# Nanobody substitutions against riboflavin kinase from Methanobacteriaceae

Target sequence: MKFEGKVTSGLRKAGGFIQKEVYQEQYLDKLGFKPYPGTLNIKLNKGVDINIKKKYEKRLKIIEGNNELGDVYFLMASISNDKTTTNGAILFPTKTVHKFDTLEFVSEEKLRDSMKLNDDSKVVISI

Starting nanobody, numbered sequentially along the chain: EVQLVESGGGVVQPGGSLRLSCVASRITYDLDFMAWYRQTPGNQRDWLATISNSGRTYYADSVKGRFTVSRDNAKNTVYLQMNSLRPEDTALYYCRDYFYDYWGQGTLVTVSS

Predicted structure:
């Protein structure tokens, strides 16, 4: 299934969170890659009314937290622009998934650099 | 849907080598993160190594330096070269595609005198 959107500026909440030791020990076994410590935020195009986390619930990978850090859910996906497709995952922190029109995407690379993306760059997410 | 088939397992003596292959068929997208796991009876599958489509690799400490993962993208094939094999490497070896979480049926490696 494919979802069109545009790159947006996000809050700087994910880079430090991704690097926490409790999560780092699980990435290779559960995701198959080590995420770059930063997310790409994507505002989905108007008219998308799908709770992606719920729709793909059976495919979610759970990176377990601890007493202080919550679980983080990942859905394997790819991101494309007009030149490049990159594999990675959609990240769903337990505490912040209340909007269905914005996704956080991770890969092994810093996607803004590797795909030459700026705010408002058009992208396609494939699940 | 992708179908993964492992091969190359067999019986070897301690200190020996084997090369496993995992062939993917019915591909509708470019494979990226592929991995090798192994399993002994009554235990969970243990992650051993991952390789991306660009050739970046990751290894579990238990096999680092002895096992090498590689790939041939033109053949949709991933390999596990296993050297300096030990009796504790005896297991059923699986390959895995992380995108849709497909697994092969496994190939048996037995390391014994």
């Amino acid at each position: 299934m494919k979802f069109e959107g545009k790159v947006t500026s996000g809050l700087r909440k994910a880079g430090g969170f991704i690097q926490k030791e409790v999560y780092q020990e699980q990435y290779l076994d559960k995701l198959g890659f080590k995420p770059y410590p930063g997310t790409l935020n994507i505002k989905l195009n108007k008219g998308v009314d799908i709770n992606i986390k719920k729709k793909y619930e059976k495919r979610l990978k759970i990176i377990e937290g601890n007493n202080e850090l919550g679980d983080v859910y990942f859905l394997m996906a790819s991101i494309s622009n007009d030149k490049t497709t990159t594999n990675g995952a959609i990240l769903f922190p337990t505490k912040t998934v209340h909007k269905f029109d914005t996704l956080e995407f991770v890969s092994e690379e810093k996607l803004r650099d590797s795909m030459k993306l700026n705010d408002d760059s058009k992208v396609v997410i494939s699940i | 849907e992708v179908q993964l088939v492992e091969s190359g397992g067999g019986v070897v003596q301690p200190g020996g080598s084997l090369r496993l292959s995992c062939v993917a068929s019915r591909i509708t997208y470019d494979l990226d993160f592929m991995a090798w796991y192994r399993q002994t009876p009554g235990n969970q599958r243990d992650w051993l190594a991952t390789i991306s489509n660009s050739g970046r690799t990751y290894y579990a400490d238990s096999v680092k330096g002895r096992f090498t993962v590689s790939r041939d993208n033109a053949k949709n094939t991933v390999y596990l070269q296993m050297n300096s094999l030990r009796p504790e490497d005896t297991a059923l070896y699986y390959c895995r595609d992380y995108f849709y979480d497909y697994w092969g049926q496994g190939t048996l490696v037995t390391v014994s005198s």

Nothing was measured in the laboratory; every structure and every effect on binding was a computed prediction.

## Aspartate in place of Arg96, methionine in place of Tyr98

The first candidate altered two of the binder's CDR3 residues. Arg96 had hydrogen-bonded to the backbone of target Asp29, while lying near the like-charged Lys61. Tyr98 had hydrogen-bonded to the backbone of target Leu28 and Asp29 and rested along Asp29 through Gly32.

Under these substitutions, predicted binding was much worse, and the starting sequence remained the working design. No reliable binding arrangement emerged. Neither new side chain could donate those hydrogen bonds, a plausible cause, though their effects were not separated.

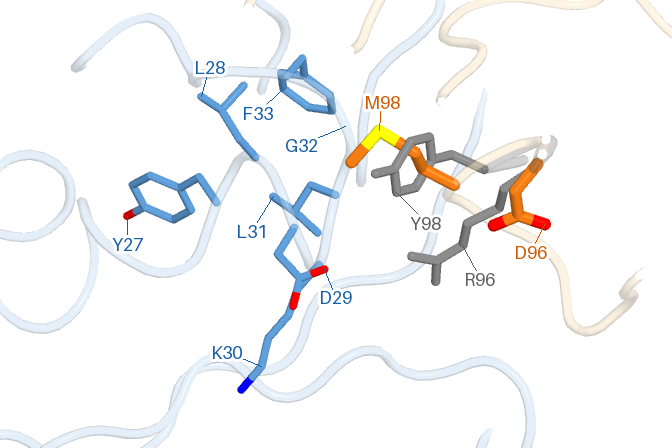
Asp96 and Met98 overlaid on the earlier pose near target Tyr27 through Phe33, with old side chains gray, new ones orange and target residues blue. These views use one predicted model apiece and draw its polar contacts as dashes; the text goes by what most predictions agree on, which may be fewer bonds.

## Serine in place of Tyr58, aspartate in place of Tyr100

In the binder's CDR2, Tyr58 had touched target Leu28, Phe33 and Lys34 and hydrogen-bonded to Glu108. Tyr100, in CDR3, had leaned against target Arg59.

The pair probably left the binder holding far less tightly, according to the prediction, and was discarded. The complex could not be modelled with confidence. Losing either broad aromatic surface might have been responsible.

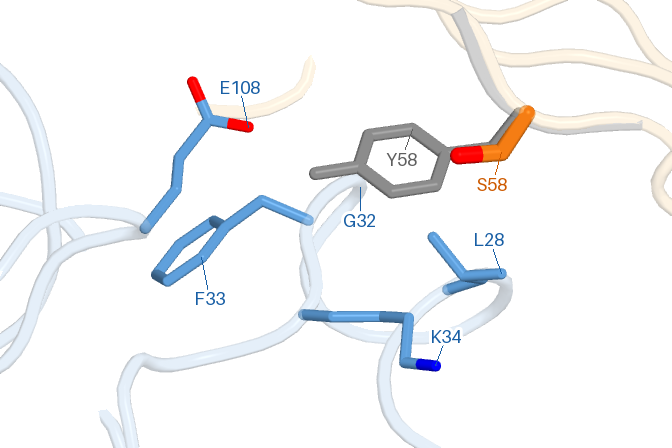
Serine in place of Tyr58, overlaid on the earlier pose near target Leu28, Phe33, Lys34 and Glu108.

## Arginine in place of Tyr58

This candidate changed only the binder's Tyr58, whose ring had met target Leu28, Phe33 and Lys34 while its hydrogen bond went to Glu108.

What followed for binding was severe predicted impairment, so tyrosine stayed. Again there was no dependable placement. Arginine could in principle pair with Glu108, but it presumably suited the greasy Leu28 and Phe33, and the positive Lys34, poorly.

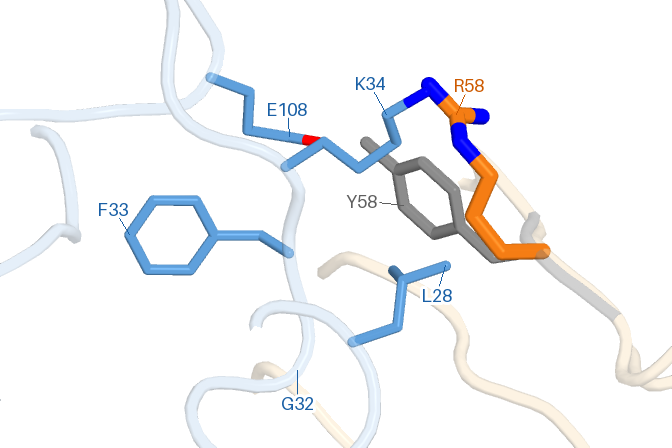
Arginine in place of Tyr58, overlaid on the earlier pose near target Leu28, Phe33, Lys34 and Glu108.

## Tyrosine in place of Asp32, alanine in place of Phe99

The binder's Asp32, in CDR1, had rested against target Asn87. Its Phe99, in CDR3, had covered Met76 and Ala77 on a target strand.

With both substitutions, computed binding was much worse, and neither was kept. The binder's position became uncertain. Alanine may have left a hydrophobic patch uncovered, or tyrosine may have crowded Asn87.

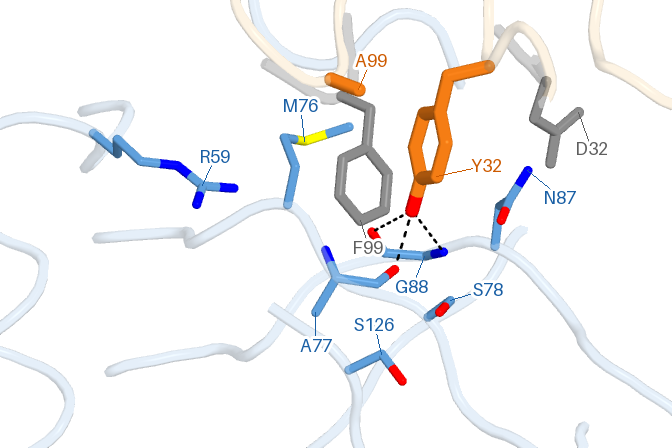
Tyrosine in place of Asp32 and alanine in place of Phe99, with target Met76, Ala77 and Asn87.

## Threonine in place of Ser54, tryptophan in place of Phe99

Ser54, in the binder's CDR2, had made no persistent contact with the target, whereas Phe99 had lain on target Met76 and Ala77.

Together, these substitutions were expected to tighten binding, and the candidate became the working design. Thr54 also lacked steady contact, while Trp99 kept the old partners and reached target Ser78 and Ile127. The larger ring was the likelier contributor, although this comparison could not isolate it.

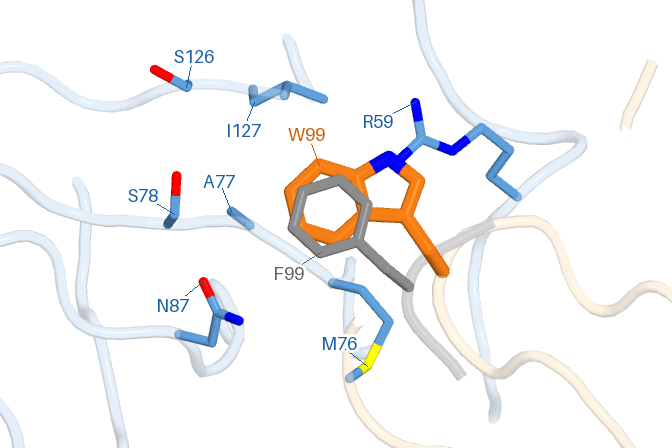
Tryptophan in place of Phe99, with target Met76, Ala77, Ser78 and Ile127.

## Aspartate in place of Asn53

The binder's Asn53, in CDR2, had only grazed target Asn87. The substitution kept its shape but added a negative charge.

The predicted consequence was a large loss of binding, and asparagine was retained. Asp53 touched and hydrogen-bonded to Asn87 but sat close to the negative target Glu108. Three contacts disappeared: binder Asp32 with target Asn87, binder Phe33 with target Glu108, and binder Tyr58 with target Phe33. Repulsion may have unsettled the neighborhood, outweighing the new bond.

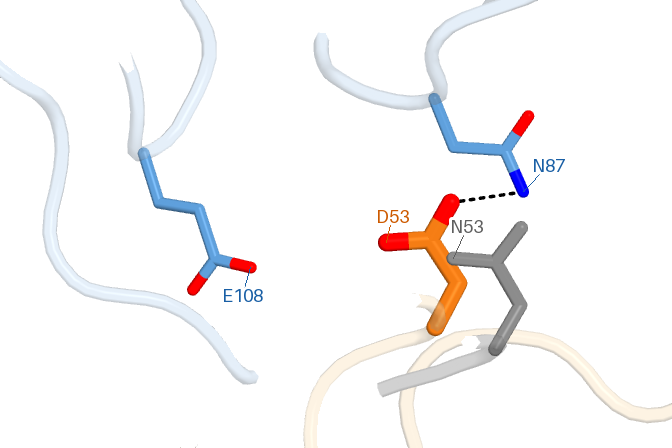
Aspartate in place of Asn53, with target Asn87 and Glu108.

## Tryptophan in place of Tyr100

The ring of the binder's Tyr100 had lain against Arg59, on a target helix.

Under this substitution, modelled binding was essentially unaffected, and the working design kept tyrosine. Trp100 met the same arginine and nothing more. Aromatic faces associate well with arginine's flat, charged group, and either ring apparently sufficed.

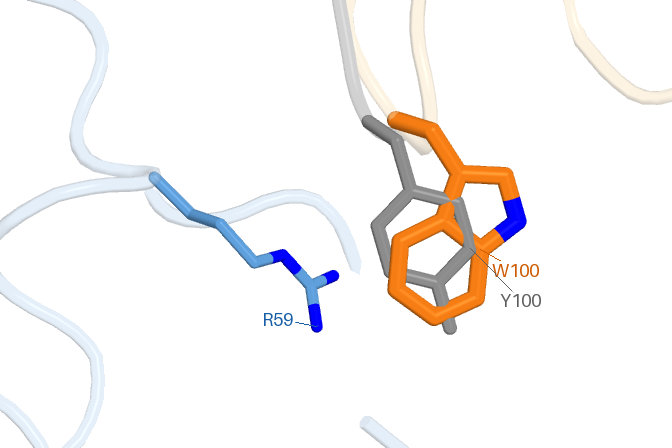
Tryptophan in place of Tyr100, with target Arg59.

## Proline in place of Asp32

In the working design, the binder's Asp32 had both touched target Asn87 and hydrogen-bonded to it.

Proline probably made the binder hold more tightly, by the computed comparison, and was carried forward. It kept the contact without the hydrogen bond. Binder Trp99 gained target Asn87 but lost Ile127, and binder Phe33 lost target Glu108. These exchanges did not clearly explain the gain; proline's restricted backbone may have steadied CDR1.

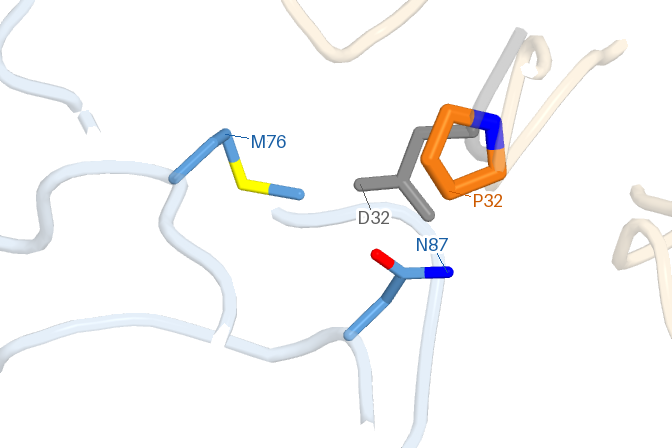
Proline in place of Asp32, with target Met76 and Asn87.

## Asparagine in place of Pro32

This candidate put a flexible, neutral amide where the binder's Pro32 had sat against target Asn87.

What followed was a predicted weakening of binding, so proline stayed. Asn32 scarcely reached Asn87, and binder Trp99 traded target Asn87 for Ile127. Since proline had outperformed both aspartate and asparagine, its rigidity or fit seemed more important than simply removing a charge.

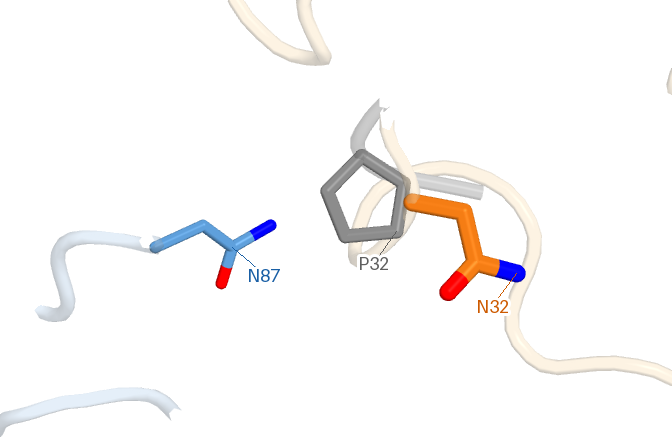
Asparagine in place of Pro32, with target Asn87.

## Tyrosine in place of Phe33

The binder's Phe33, in CDR1, had nestled among target Gly32, Phe33, Met76 and Asn87. The substitution added a hydroxyl to its ring.

With tyrosine, predicted binding was better, and this became the working design. Tyr33 lost Gly32, kept the other three partners, and both touched and hydrogen-bonded to target Glu108. Binder Trp99 again exchanged target Asn87 for Ile127. The likely advantage was a new polar bond added to largely preserved aromatic packing.

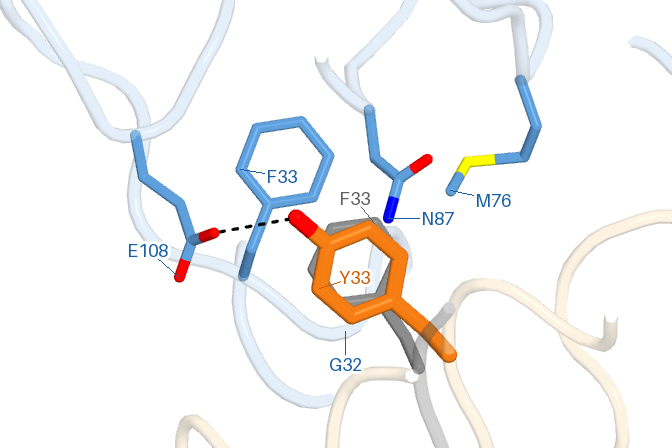
Tyrosine in place of binder Phe33, with target Gly32, Phe33, Met76, Asn87 and Glu108.

## Methionine in place of Trp99, tryptophan in place of Tyr100

The binder's Trp99 had by now spanned target Met76, Ala77, Ser126 and Ile127, while Tyr100 had remained against target Arg59.

The pair was expected to leave the binder attached far less tightly and was dropped. Trp100 still met Arg59, but Met99 reached only Met76, and binder Tyr33 no longer rested against target Glu108. Because Trp100 alone had been neutral in an earlier design, the narrow methionine was the stronger suspect.

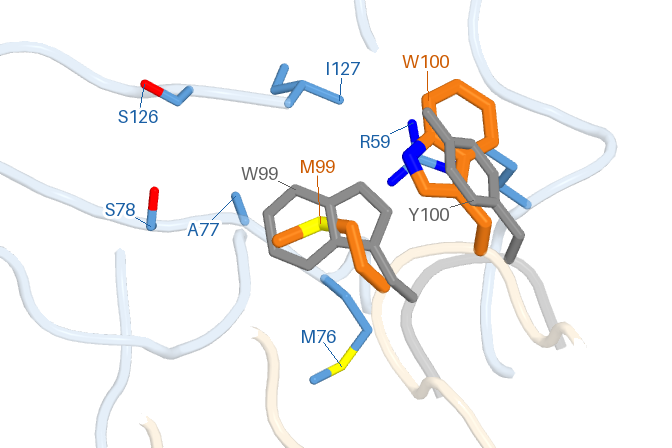
Methionine in place of Trp99 and tryptophan in place of Tyr100, with target Arg59, Met76, Ala77, Ser126 and Ile127.

## Phenylalanine in place of both Asn53 and Tyr58

In the working design, the binder's Asn53 had hydrogen-bonded to target Asn87. Tyr58 had touched target Leu28, Phe33, Lys34 and Glu108, hydrogen-bonding to the last.

The computed result was a severe impairment of binding, and both original residues stayed. Phe53 found no lasting partner, Phe58 retained only Leu28, and binder Tyr33 lost its packing against target Glu108. Each substitution removed a hydrogen-bonding group, so either could have loosened this region.

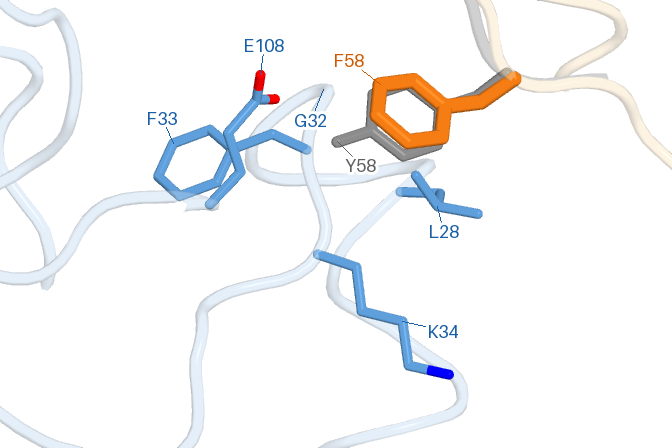
Phenylalanine in place of Tyr58, with target Leu28, Phe33, Lys34 and Glu108.

## Methionine in place of Thr50

The binder's Thr50, in CDR2, had sat against Gly32 in a target loop.

Under this substitution, predicted binding was much worse, and threonine was kept. Met50 still touched Gly32, and binder Trp99 gained target Ser78. However, binder Tyr33 lost both its packing and its hydrogen bond with target Glu108, and binder Tyr58 lost target Phe33. Glycine allows a close approach, and the longer side chain may have displaced the surrounding rings.

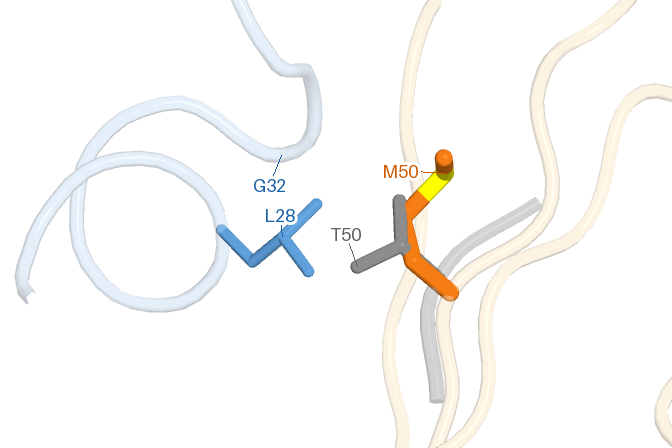
Methionine in place of Thr50, with target Leu28 and Gly32.

## Phenylalanine in place of Trp99

This candidate restored the binder's original residue where Trp99 had covered target Met76, Ala77, Ser126 and Ile127, leaving Thr54 in position.

The reversal probably left binding far weaker, as modelled, so tryptophan stayed. Phe99 lost Ser126 but kept the other partners, and binder Tyr58 lost its packing against target Glu108. These modest changes only partly explained so large a drop. Still, this single substitution isolated tryptophan's value, plausibly its broader coverage.

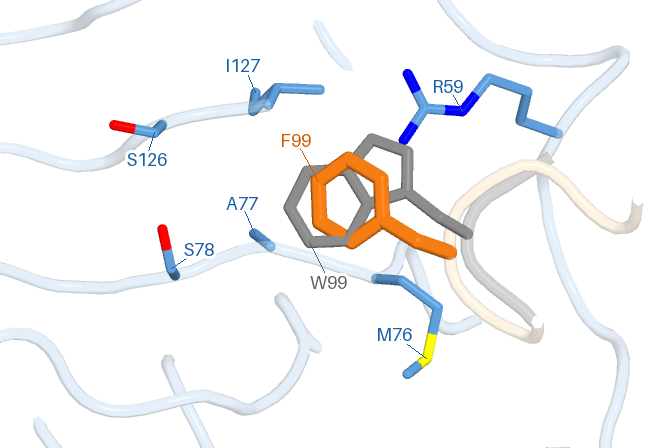
Phenylalanine in place of Trp99, with target Met76, Ala77, Ser126 and Ile127.

## Glutamine in place of Tyr100

Here a polar amide replaced the binder ring that had leaned on target Arg59.

What followed was a large predicted loss of binding, and tyrosine was retained. Gln100 merely brushed Arg59. Binder Arg56 lost its packing against target Glu108, and binder Tyr98 lost its hydrogen bond to the backbone of target Asp29. With tryptophan tolerated earlier, an aromatic face here seemed to help seat the wider interface.

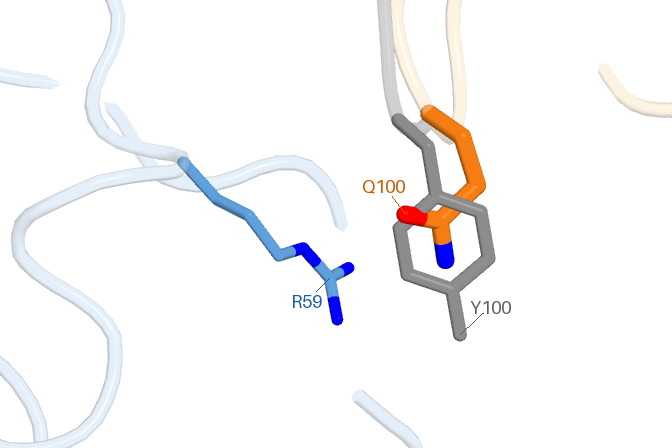
Glutamine in place of Tyr100, with target Arg59.

## Arginine in place of Tyr33

The binder's Tyr33 had touched target Phe33, Met76, Asn87 and Glu108 and hydrogen-bonded to that glutamate.

With arginine, binding was predicted to be much worse, and the working design stood. No trustworthy complex was obtained. A possible salt bridge to Glu108 presumably could not compensate for putting a charge where phenylalanine and tyrosine had both met a hydrophobic surface.

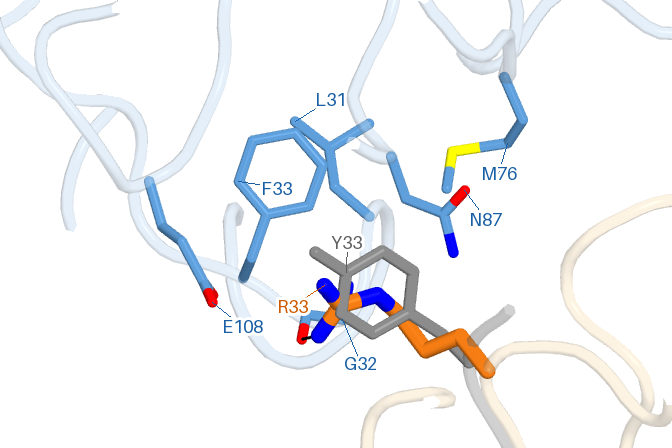
Arginine in place of Tyr33, with target Phe33, Met76, Asn87 and Glu108.

## The resulting design

The best design carried proline in place of Asp32, tyrosine in place of Phe33, threonine in place of Ser54 and tryptophan in place of Phe99. Its interface was modelled confidently, and its predicted binding was far better than the starting nanobody's.

Final sequence: EVQLVESGGGVVQPGGSLRLSCVASRITYDLPYMAWYRQTPGNQRDWLATISNTGRTYYADSVKGRFTVSRDNAKNTVYLQMNSLRPEDTALYYCRDYWYDYWGQGTLVTVSS

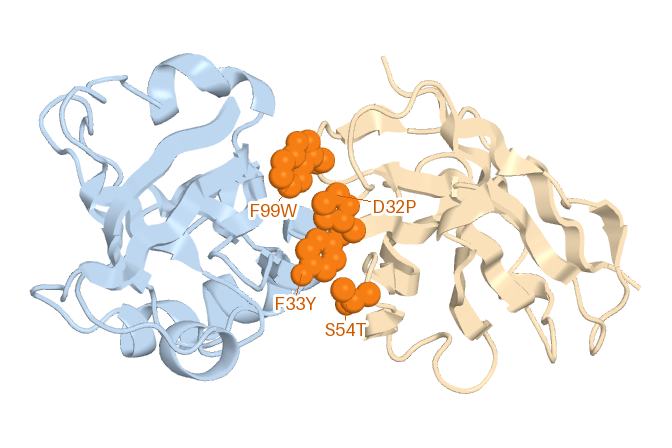
The whole final complex, with the target pale blue, the binder pale orange and side chains differing from the start as orange spheres.

## What this target wants from a binder

The predictions favored aromatic residues at several binder positions: tryptophan at 99 across target Met76, Ala77, Ser126 and Ile127; tyrosine or tryptophan at 100 against Arg59; and tyrosines at 33 and 58, each combining contact with target Phe33 and a hydrogen bond to Glu108. Nearby, they favored proline at 32 and neutral asparagine at 53, both facing target Asn87, and compact threonine at 50 against Gly32. Thr54 had no demonstrated benefit of its own.

In the final model, binder Tyr37, Trp47, Arg96 and Tyr98 held the target helix around Leu28 and Asp29. Binder Arg56 formed salt bridges with target Glu108 and Glu109, and binder Asp101 with target Lys61. None of these binder residues was varied alone, so their individual importance remained uncertain.

The predictions disfavored arginine at binder positions 33 and 58, negative charge at 53, a longer side chain at 50, a smaller one at 99, and loss of the ring at 100. A new hydrogen bond or a possible charge pair was favored only when the surrounding packing largely survived.